Designing a minibinder against a Pseudomonadota acyltransferase

Target acyltransferase sequence (possibly one domain of the enzyme): VHSHALCESENIGKDSRVWAFAHILPGARLGSECNVCDNVFIENDVIIGSRVTLKCGVQVWDGITIEDDVFIGPNATFTNDLFPRSKVYPQTFSRTIIRKGASLGANCTILPGITIGMNAMVGAGAVVKRSVPP

Starting binder sequence: GRAELDRSSAEAIQDFAEQNKEAFRERSALGEPFAVIFAAELDDGETYDHTLYAKPDKDGNADILAYVDIDDELHEAATVTFDGETFTVTAAN

The two are predicted to dock like this:
């Protein structure tokens, strides 16, 4: 873990790297051989598998699961509330699942509750409005 | 008209696939279905999301159904065949 990262989780698998200014909350679980790049934010109710790459500037909110071998490009954006309102806190957030081997391009946007199927490819800048099957 | 838009989508699909051929080849070689989503500007000047559903066979060739998202509905835009080297794209209309 880089000296300028704030890694509050003890559930980080072997050989995972956490780079400068990354912030991982205590409840997060990450597998082995992950790469958590600069300025990544990971919340508590997050499960990340092994060999996952999170490029710079990605935020992983509560309720997101990222399976093994997933690549997430820089500034890819997850959302967890389709119509967010200040001071309105949903009792539950939709679950988002990125299945094994999927690739998310830079600056793509994933709408709430989306499942991205195994080995799917999301091009840079795309907005994923629906789950995609294998 | 819609036929012109479908041809524009087919061209965008061809271009995207060629630019990402290695990724398509690698995924097709796994032999499992996969989806591809990308955005492209079409000839009407508007940007549309495209969704491709690829079904590889045991030899790593793939049949691909391609859709364009218009007003939050998926519409058939093209069919694609991939033999590991060449994409053959046929517009739906």
């Amino acid at each position: 873990v880089h000296s300028h990262a704030l890694c509050e989780s003890e559930n980080i698998g072997k050989d995972s790297r956490v780079w400068a200014f990354a912030h991982i909350l205590p409840g997060a679980r990450l597998g082995s051989e992950c790469n958590v790049c600069d300025n990544v934010f990971i919340e508590n109710d997050v499960i990340i598998g092994s060999r996952v790459t999170l490029k710079c500037g990605v935020q992983v909110w509560d309720g997101i699961t990222i399976e093994d071998d997933v690549f997430i490009g820089p500034n890819a954006t997850f959302t967890n509330d389709l119509f967010p309102r200040s001071k309105v806190y949903p009792q539950t957030f939709s679950r988002t699942i990125i299945r094994k081997g999927a690739s998310l391009g830079a600056n793509c946007t994933i709408l709430p509750g989306i499942t991205i199927g195994m080995n799917a490819m999301v091009g840079a800048g795309a907005v994923v409005k629906r789950s995609v099957p294998p | 008209g819609r036929a012109e838009l479908d041809r524009s989508s087919a061209e965008a699909i061809q271009d995207f696939a060629e630019q990402n051929k290695e990724a398509f080849r690698e995924r097709s070689a796994l032999g499992e279905p996969f989806a591809v989503i990308f955005a492209a500007e079409l000839d009407d000047g508007e940007t549309y999301d495209h969704t491709l559903y690829a079904k590889p066979d045991k030899d790593g060739n793939a049949d691909i159904l391609a859709y364009v998202d218009i007003d939050d509905e998926l519409h058939e835009a093209a069919t694609v065949t991939f033999d590991g080297e060449t994409f053959t794209v046929t517009a739906a209309n």

The binder has 93 residues, so any residue numbered above 100 belongs to the target. The site is a set of target loops, with which the binder's first strand forms backbone hydrogen bonds at M121 and G123. The binder's first helix covers M121 and reaches G101, S103 and N119. Its strands also meet the nonpolar V132 and P133, while its acidic residues face K129 and R130.

All structures and binding effects here are inferred by computation, not observed. Each design edits the best binder so far, called the parent sequence.

1. The edits are A to G at position 35 and Y to H at 53. In the first strand, A35 bonds to the M121 backbone and touches V132; in the second, Y53 rests on P133. The predicted hold on the target is stronger, and this becomes the parent sequence. H53 still touches P133, while G35 trades the V132 contact for a backbone bond to P133. Losing the methyl may let the chains approach, though either edit could be responsible.

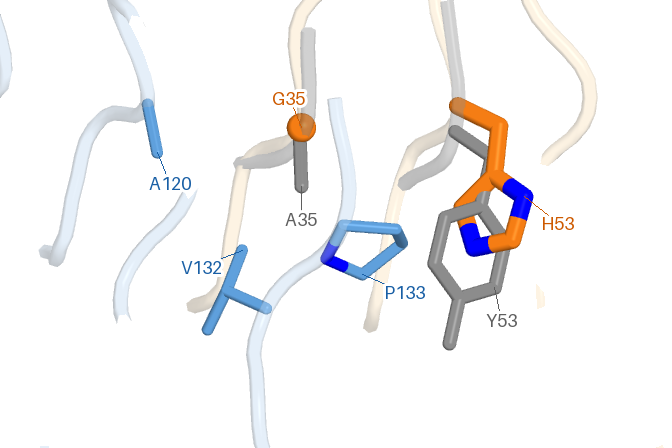
A to G at 35 and Y to H at 53 near target V132 and P133, with old side chains gray, new ones orange and target residues blue. Only one of the repeated predictions is pictured each time, with dashes for its possible hydrogen bonds; a bond that most other predictions lack is treated as absent in the text.

2. This design has G to V at position 35, T to D at 88 and A to V at 91. Only G35 has steady target contacts, its backbone bonds to M121 and P133. The predicted outcome is a large loss of affinity. V35 touches V132 and P133 but loses the P133 bond, suggesting that a branched side chain fits poorly here.

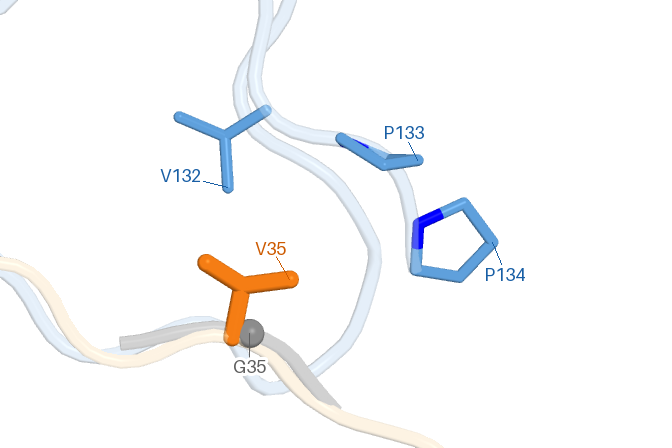
G to V at 35, beside target V132, P133 and P134.

3. Here we have R to H at position 27, D to E at 69 and L to M at 74. From the helix, R27 bonds to S103 and the N119 backbone; D69 forms a salt bridge with R130, which L74 also touches. Were the binder to take these on, the expected result would be much weaker binding. No reliable pose emerges, but histidine plausibly lacks arginine's reach.

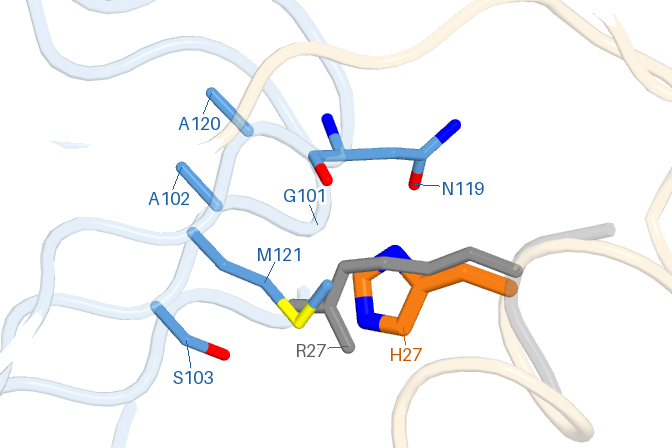
R to H at 27, with target S103, N119 and M121.

4. The edits are R to K at position 27, D to L at 72 and E to A at 73. R27 bonds to S103 and N119, loop residue D72 pairs with K129, and E73 grazes R130. Checked in silico, this looks like a major downgrade, with no dependable placement. Lysine keeps the charge but cannot reproduce arginine's hydrogen-bond geometry, which may matter, as may losing the acid at 72.

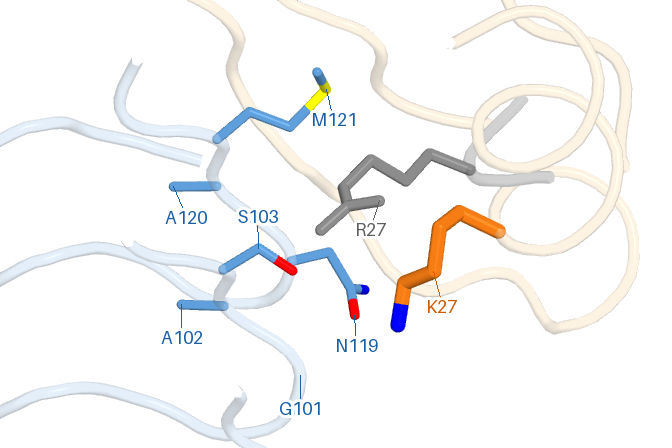
R to K at 27, overlaid on the parent pose near target S103, N119 and M121.

5. This design combines A to Y at position 23, L to T at 30 and D to Y at 49. A23 sits against M121, L30 brushes N119, and D49 lies at the edge of V127 and K129. The modelled hold is far weaker, and the binder's position is uncertain. Either tyrosine might crowd the interface, but no contacts are available to confirm that.

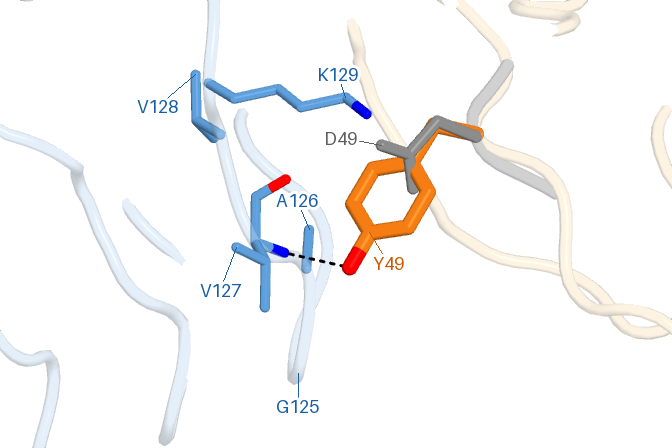
D to Y at 49, near target V127 and K129.

6. Next come R to S at position 27, V to K at 36 and D to Y at 69. R27 and V36 both lie against M121, and D69 pairs with R130. The prediction is a steep drop in affinity, without a trustworthy pose. Shortening R27, placing a charge beside methionine and removing a salt bridge could each contribute.

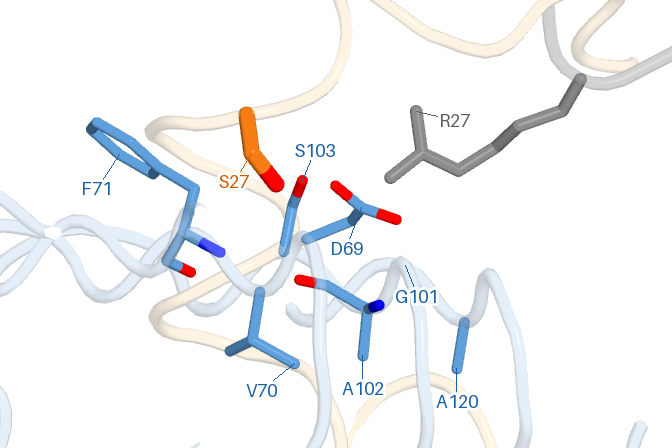
R to S at 27, overlaid on the parent pose near target G101, S103 and A120.

7. The edits are D to E at position 49, D to L at 69 and D to E at 72. D49 skims V127 and K129, D69 pairs with R130, and D72 engages both K129 and R130. Adopting them would be expected to weaken binding. E72 keeps the K129 salt bridge but loses the backbone bond to R130, and L69 hardly reaches R130. The looser grip on that arginine is a likely cause.

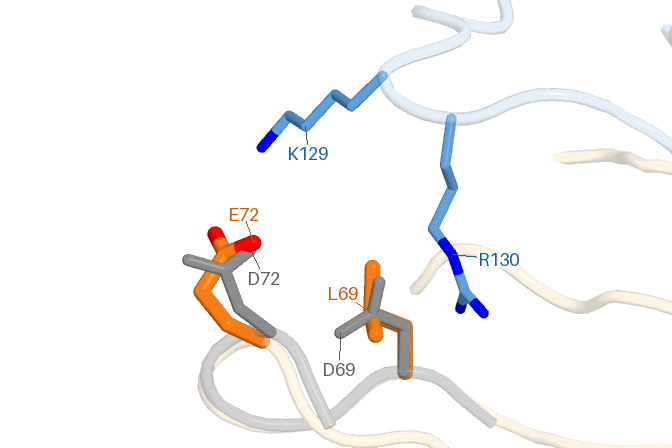
D to E at 72 and D to L at 69, with target K129 and R130.

8. This design has G to D at position 35, D to N at 49 and T to I at 51. G35 bonds to M121 and P133, D49 is peripheral, and T51 has no lasting contact. In silico, it looks like a downgrade. N49 gains a bond to the V127 backbone and I51 meets V132, but D35 loses the P133 bond. A carboxylate in that nonpolar spot may outweigh the gains.

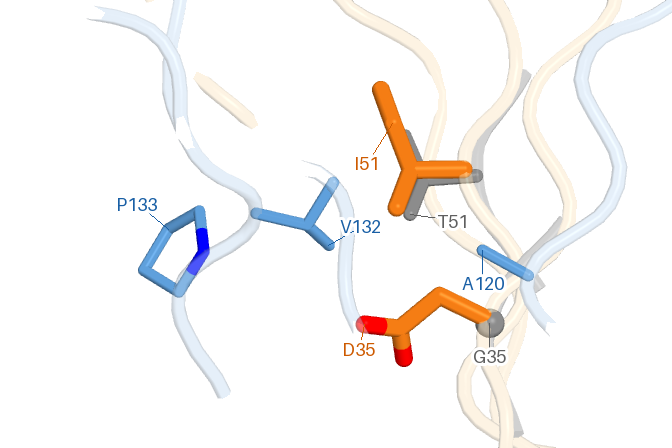
G to D at 35 and T to I at 51, near target A120, V132 and P133.

9. The edits are F to Y at position 24 and F to L at 34, whose rings rest on M121 and N119 respectively. The computed hold is much weaker. L34 now touches M121, Y24 loses steady contact, F16 and A23 leave M121, and R27 loses its S103 bond. These conservative-looking edits seem to unseat the helix together, although their separate effects are unknown.

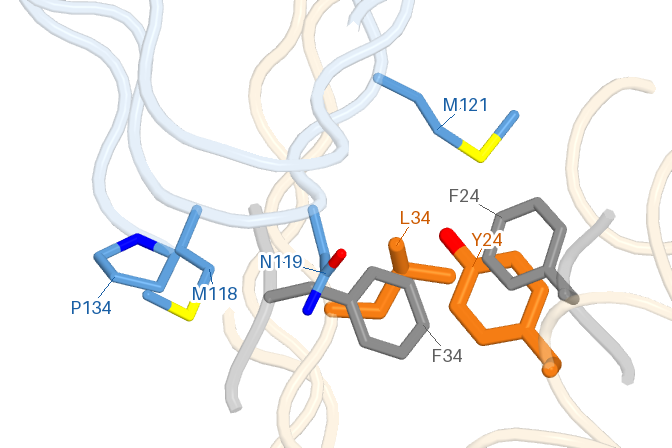
F to L at 34 and F to Y at 24, with target N119 and M121.

10. Here we have G to P at position 35, A to D at 39 and T to V at 51. G35 makes only backbone bonds, A39 grazes A126, and T51 has no steady partner. Affinity is predicted to rise, making this the parent sequence. P35 keeps the M121 bond and nestles among G117, A120, V132, P133 and P134; D39 meets A126, and V51 brushes V132. Proline's compact ring probably fills this hollow while stiffening the strand, though its effect is not isolated. The gain comes despite losing the salt bridge from D72 to K129.

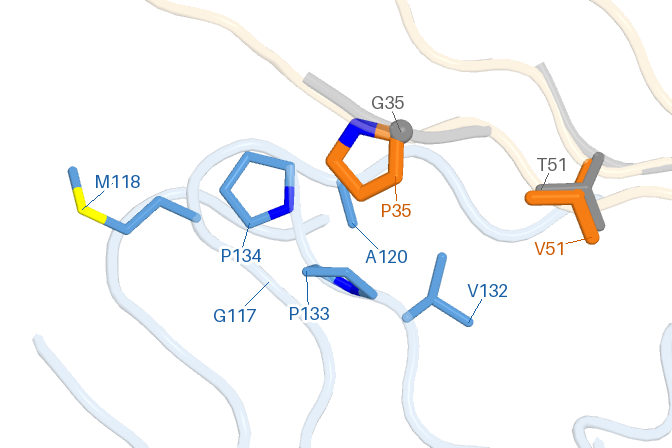
G to P at 35 and T to V at 51, with target G117, A120 and V132 through P134.

11. The edits are A to M at position 23 and L to F at 74, which touch M121 and R130 respectively. Were the binder to adopt them, modelled binding would fall. Both larger residues keep their partners, while H53 loses a bond to the P133 backbone. Extra bulk may shift the binder, but the contacts give no clear explanation.

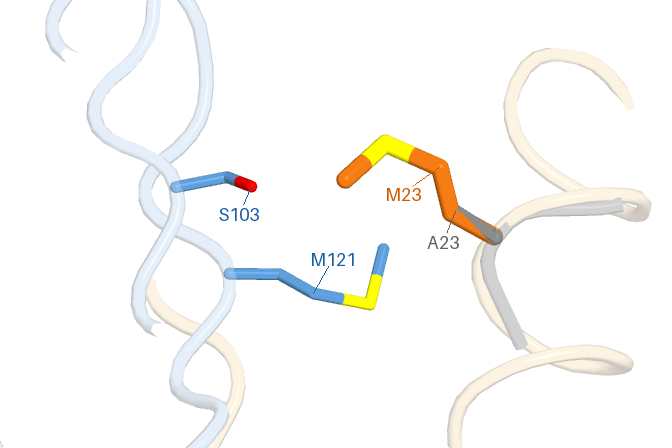
A to M at 23, beside target S103 and M121.

12. This design pairs D to F at position 6 with P to E at 35. D6 has no steady contact, whereas P35 occupies the hollow by A120 and V132. Computationally, it looks like a severe downgrade. F6 stays off the target, and E35 retains only the M121 bond and V132 contact. Replacing a snug ring with a flexible acid is the likely cost.

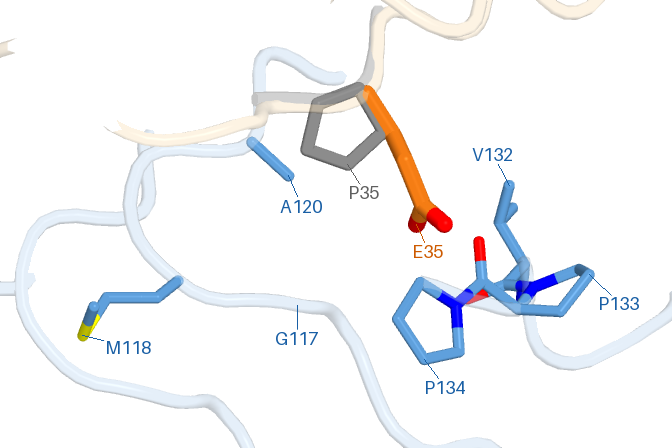
P to E at 35, among target G117, A120 and V132 through P134.

13. The edits are L to Y at position 30, F to E at 34 and V to I at 51. F34 leans on N119, while L30 and V51 lightly touch N119 and V132 respectively. The predicted hold is far weaker, and no convincing complex forms. Losing the ring at 34 is a reasonable suspect, consistent with design 9, but neither design tests it alone.

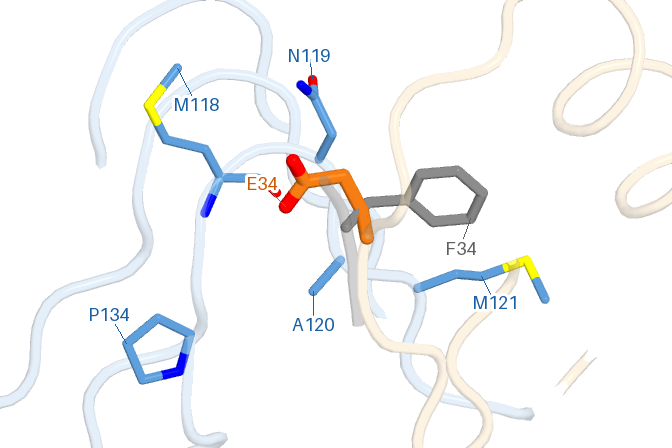
F to E at 34, near target N119 and M121.

14. Next are I to M at position 37 and F to M at 38. I37 bonds to the M121 and G123 backbones and touches V132; F38 skims G123 and A126. The predicted outcome is a loss of affinity. M37 keeps those interactions and adds V122 and V128, but M38 disengages and H53 stops resting on P133. Flexible methionines may support the strand less well, whatever contacts they add.

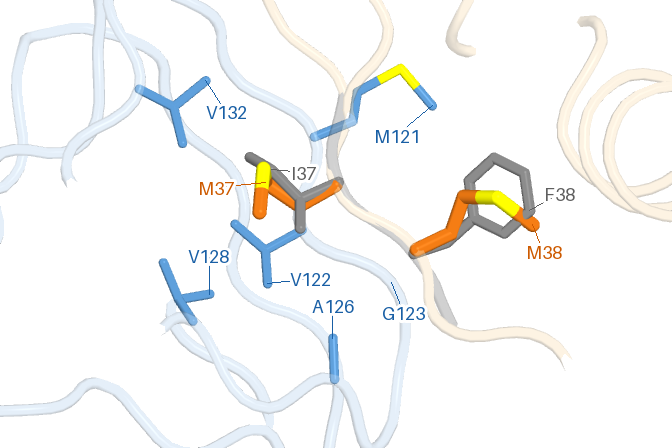
I to M at 37 and F to M at 38, with target M121, G123, V128 and V132.

15. This design has R to T at position 27, D to F at 49 and L to Y at 74. In the parent sequence, R27 bonds to S103 and the backbones of G101, N119 and A120, D49 pairs with K129, and L74 touches R130. Taking these on would be expected to weaken binding greatly. F49 meets V127 and V128, and Y74 adds P133, but T27 scarcely reaches the target. Added aromatic contact apparently cannot replace the lost polar interactions.

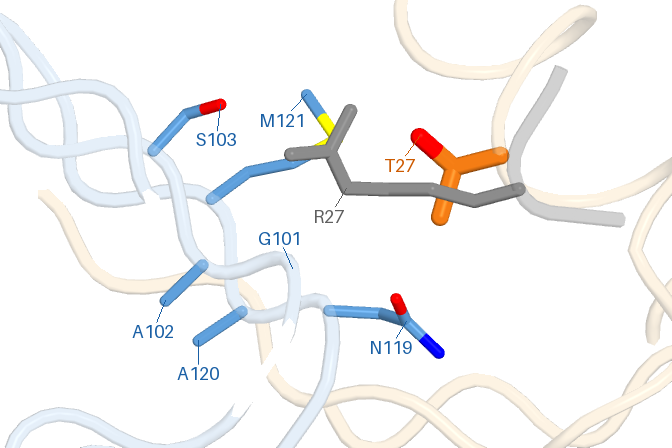
R to T at 27, with target G101, S103, N119 and A120.

16. The edits are F to I at position 16, H to L at 53 and D to F at 69. F16 touches G123, H53 bonds to the P133 backbone, and D69 pairs with R130. Checked in silico, this is a large downgrade. I16 loses contact, L53 only grazes V132 through P134, and F69 lies against R130 with no charge to offer. All three losses could contribute.

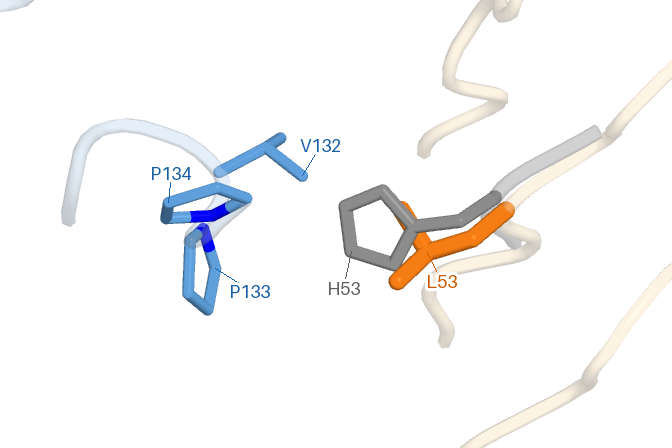
H to L at 53, beside target V132, P133 and P134.

17. Here we have A to M at position 17, D to N at 49 and H to F at 50. Only D49, in the second strand, has a steady partner, its salt bridge with K129. The modelled hold is stronger, and this becomes the parent sequence. N49 bonds to the V127 backbone, and D69 now pairs with K129 as well as R130. That rearrangement may explain the gain, and in design 8 any benefit of N49 may have been masked by D35. M17 and F50 make no steady target contact but could act through the fold.

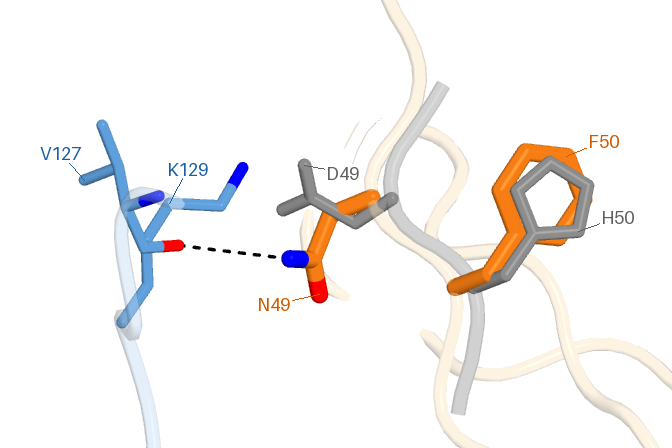
D to N at 49 and H to F at 50, with target V127 and K129.

18. The edits are F to M at position 24, D to S at 69 and L to D at 74. F24 rests on M121, D69 bridges K129 and R130, and L74 touches R130. Predicted affinity falls. M24 keeps the M121 contact, S69 hydrogen-bonds to R130, and D74 forms a salt bridge with it. Moving the acid sacrifices the K129 pairing, which may hurt, as may F16 leaving G123.

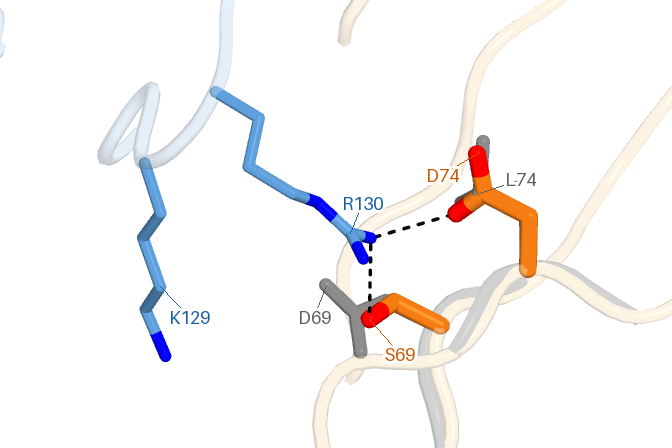
D to S at 69 and L to D at 74, with target K129 and R130.

The best overall is design 17, which carries the edits of designs 1, 10 and 17, with proline superseding glycine at 35. It is predicted to bind far better than the start, and its modelled interface is a confident one.

Final binder sequence: GRAELDRSSAEAIQDFMEQNKEAFRERSALGEPFPVIFDAELDDGETYNFVLHAKPDKDGNADILAYVDIDDELHEAATVTFDGETFTVTAAN

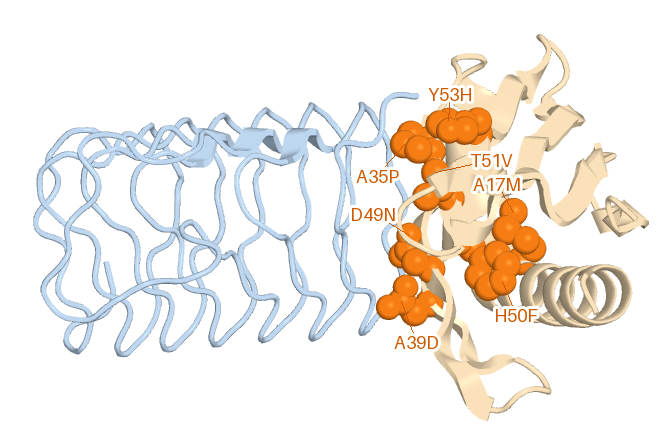
The whole final complex, with the target pale blue, the binder pale orange and side chains that differ from the start as orange spheres.

For this target, the predictions favor a strand whose positions 35 and 37 bond to the backbone at M121 and G123. Proline is preferred at 35, in the hollow lined by A120 and V132 through P134, with isoleucine at 37. Around M121 they favor A23, F24 and V36, flanked by F16 on G123 and F34 on N119. Position 27 appears to need arginine's long hydrogen-bonding reach: every design replacing it fares far worse, though always alongside other edits.

Toward the edges, the predictions favor H53 bonding to the P133 and P134 backbones, D39 and N49 bonding to the V127 backbone, and an aspartate at 69 facing K129 and R130, with L74 beside R130. They argue against valine or acids at 35, replacing the phenylalanines at 24 and 34, adding bulk at 23, and trading polar partners for extra hydrophobic contact.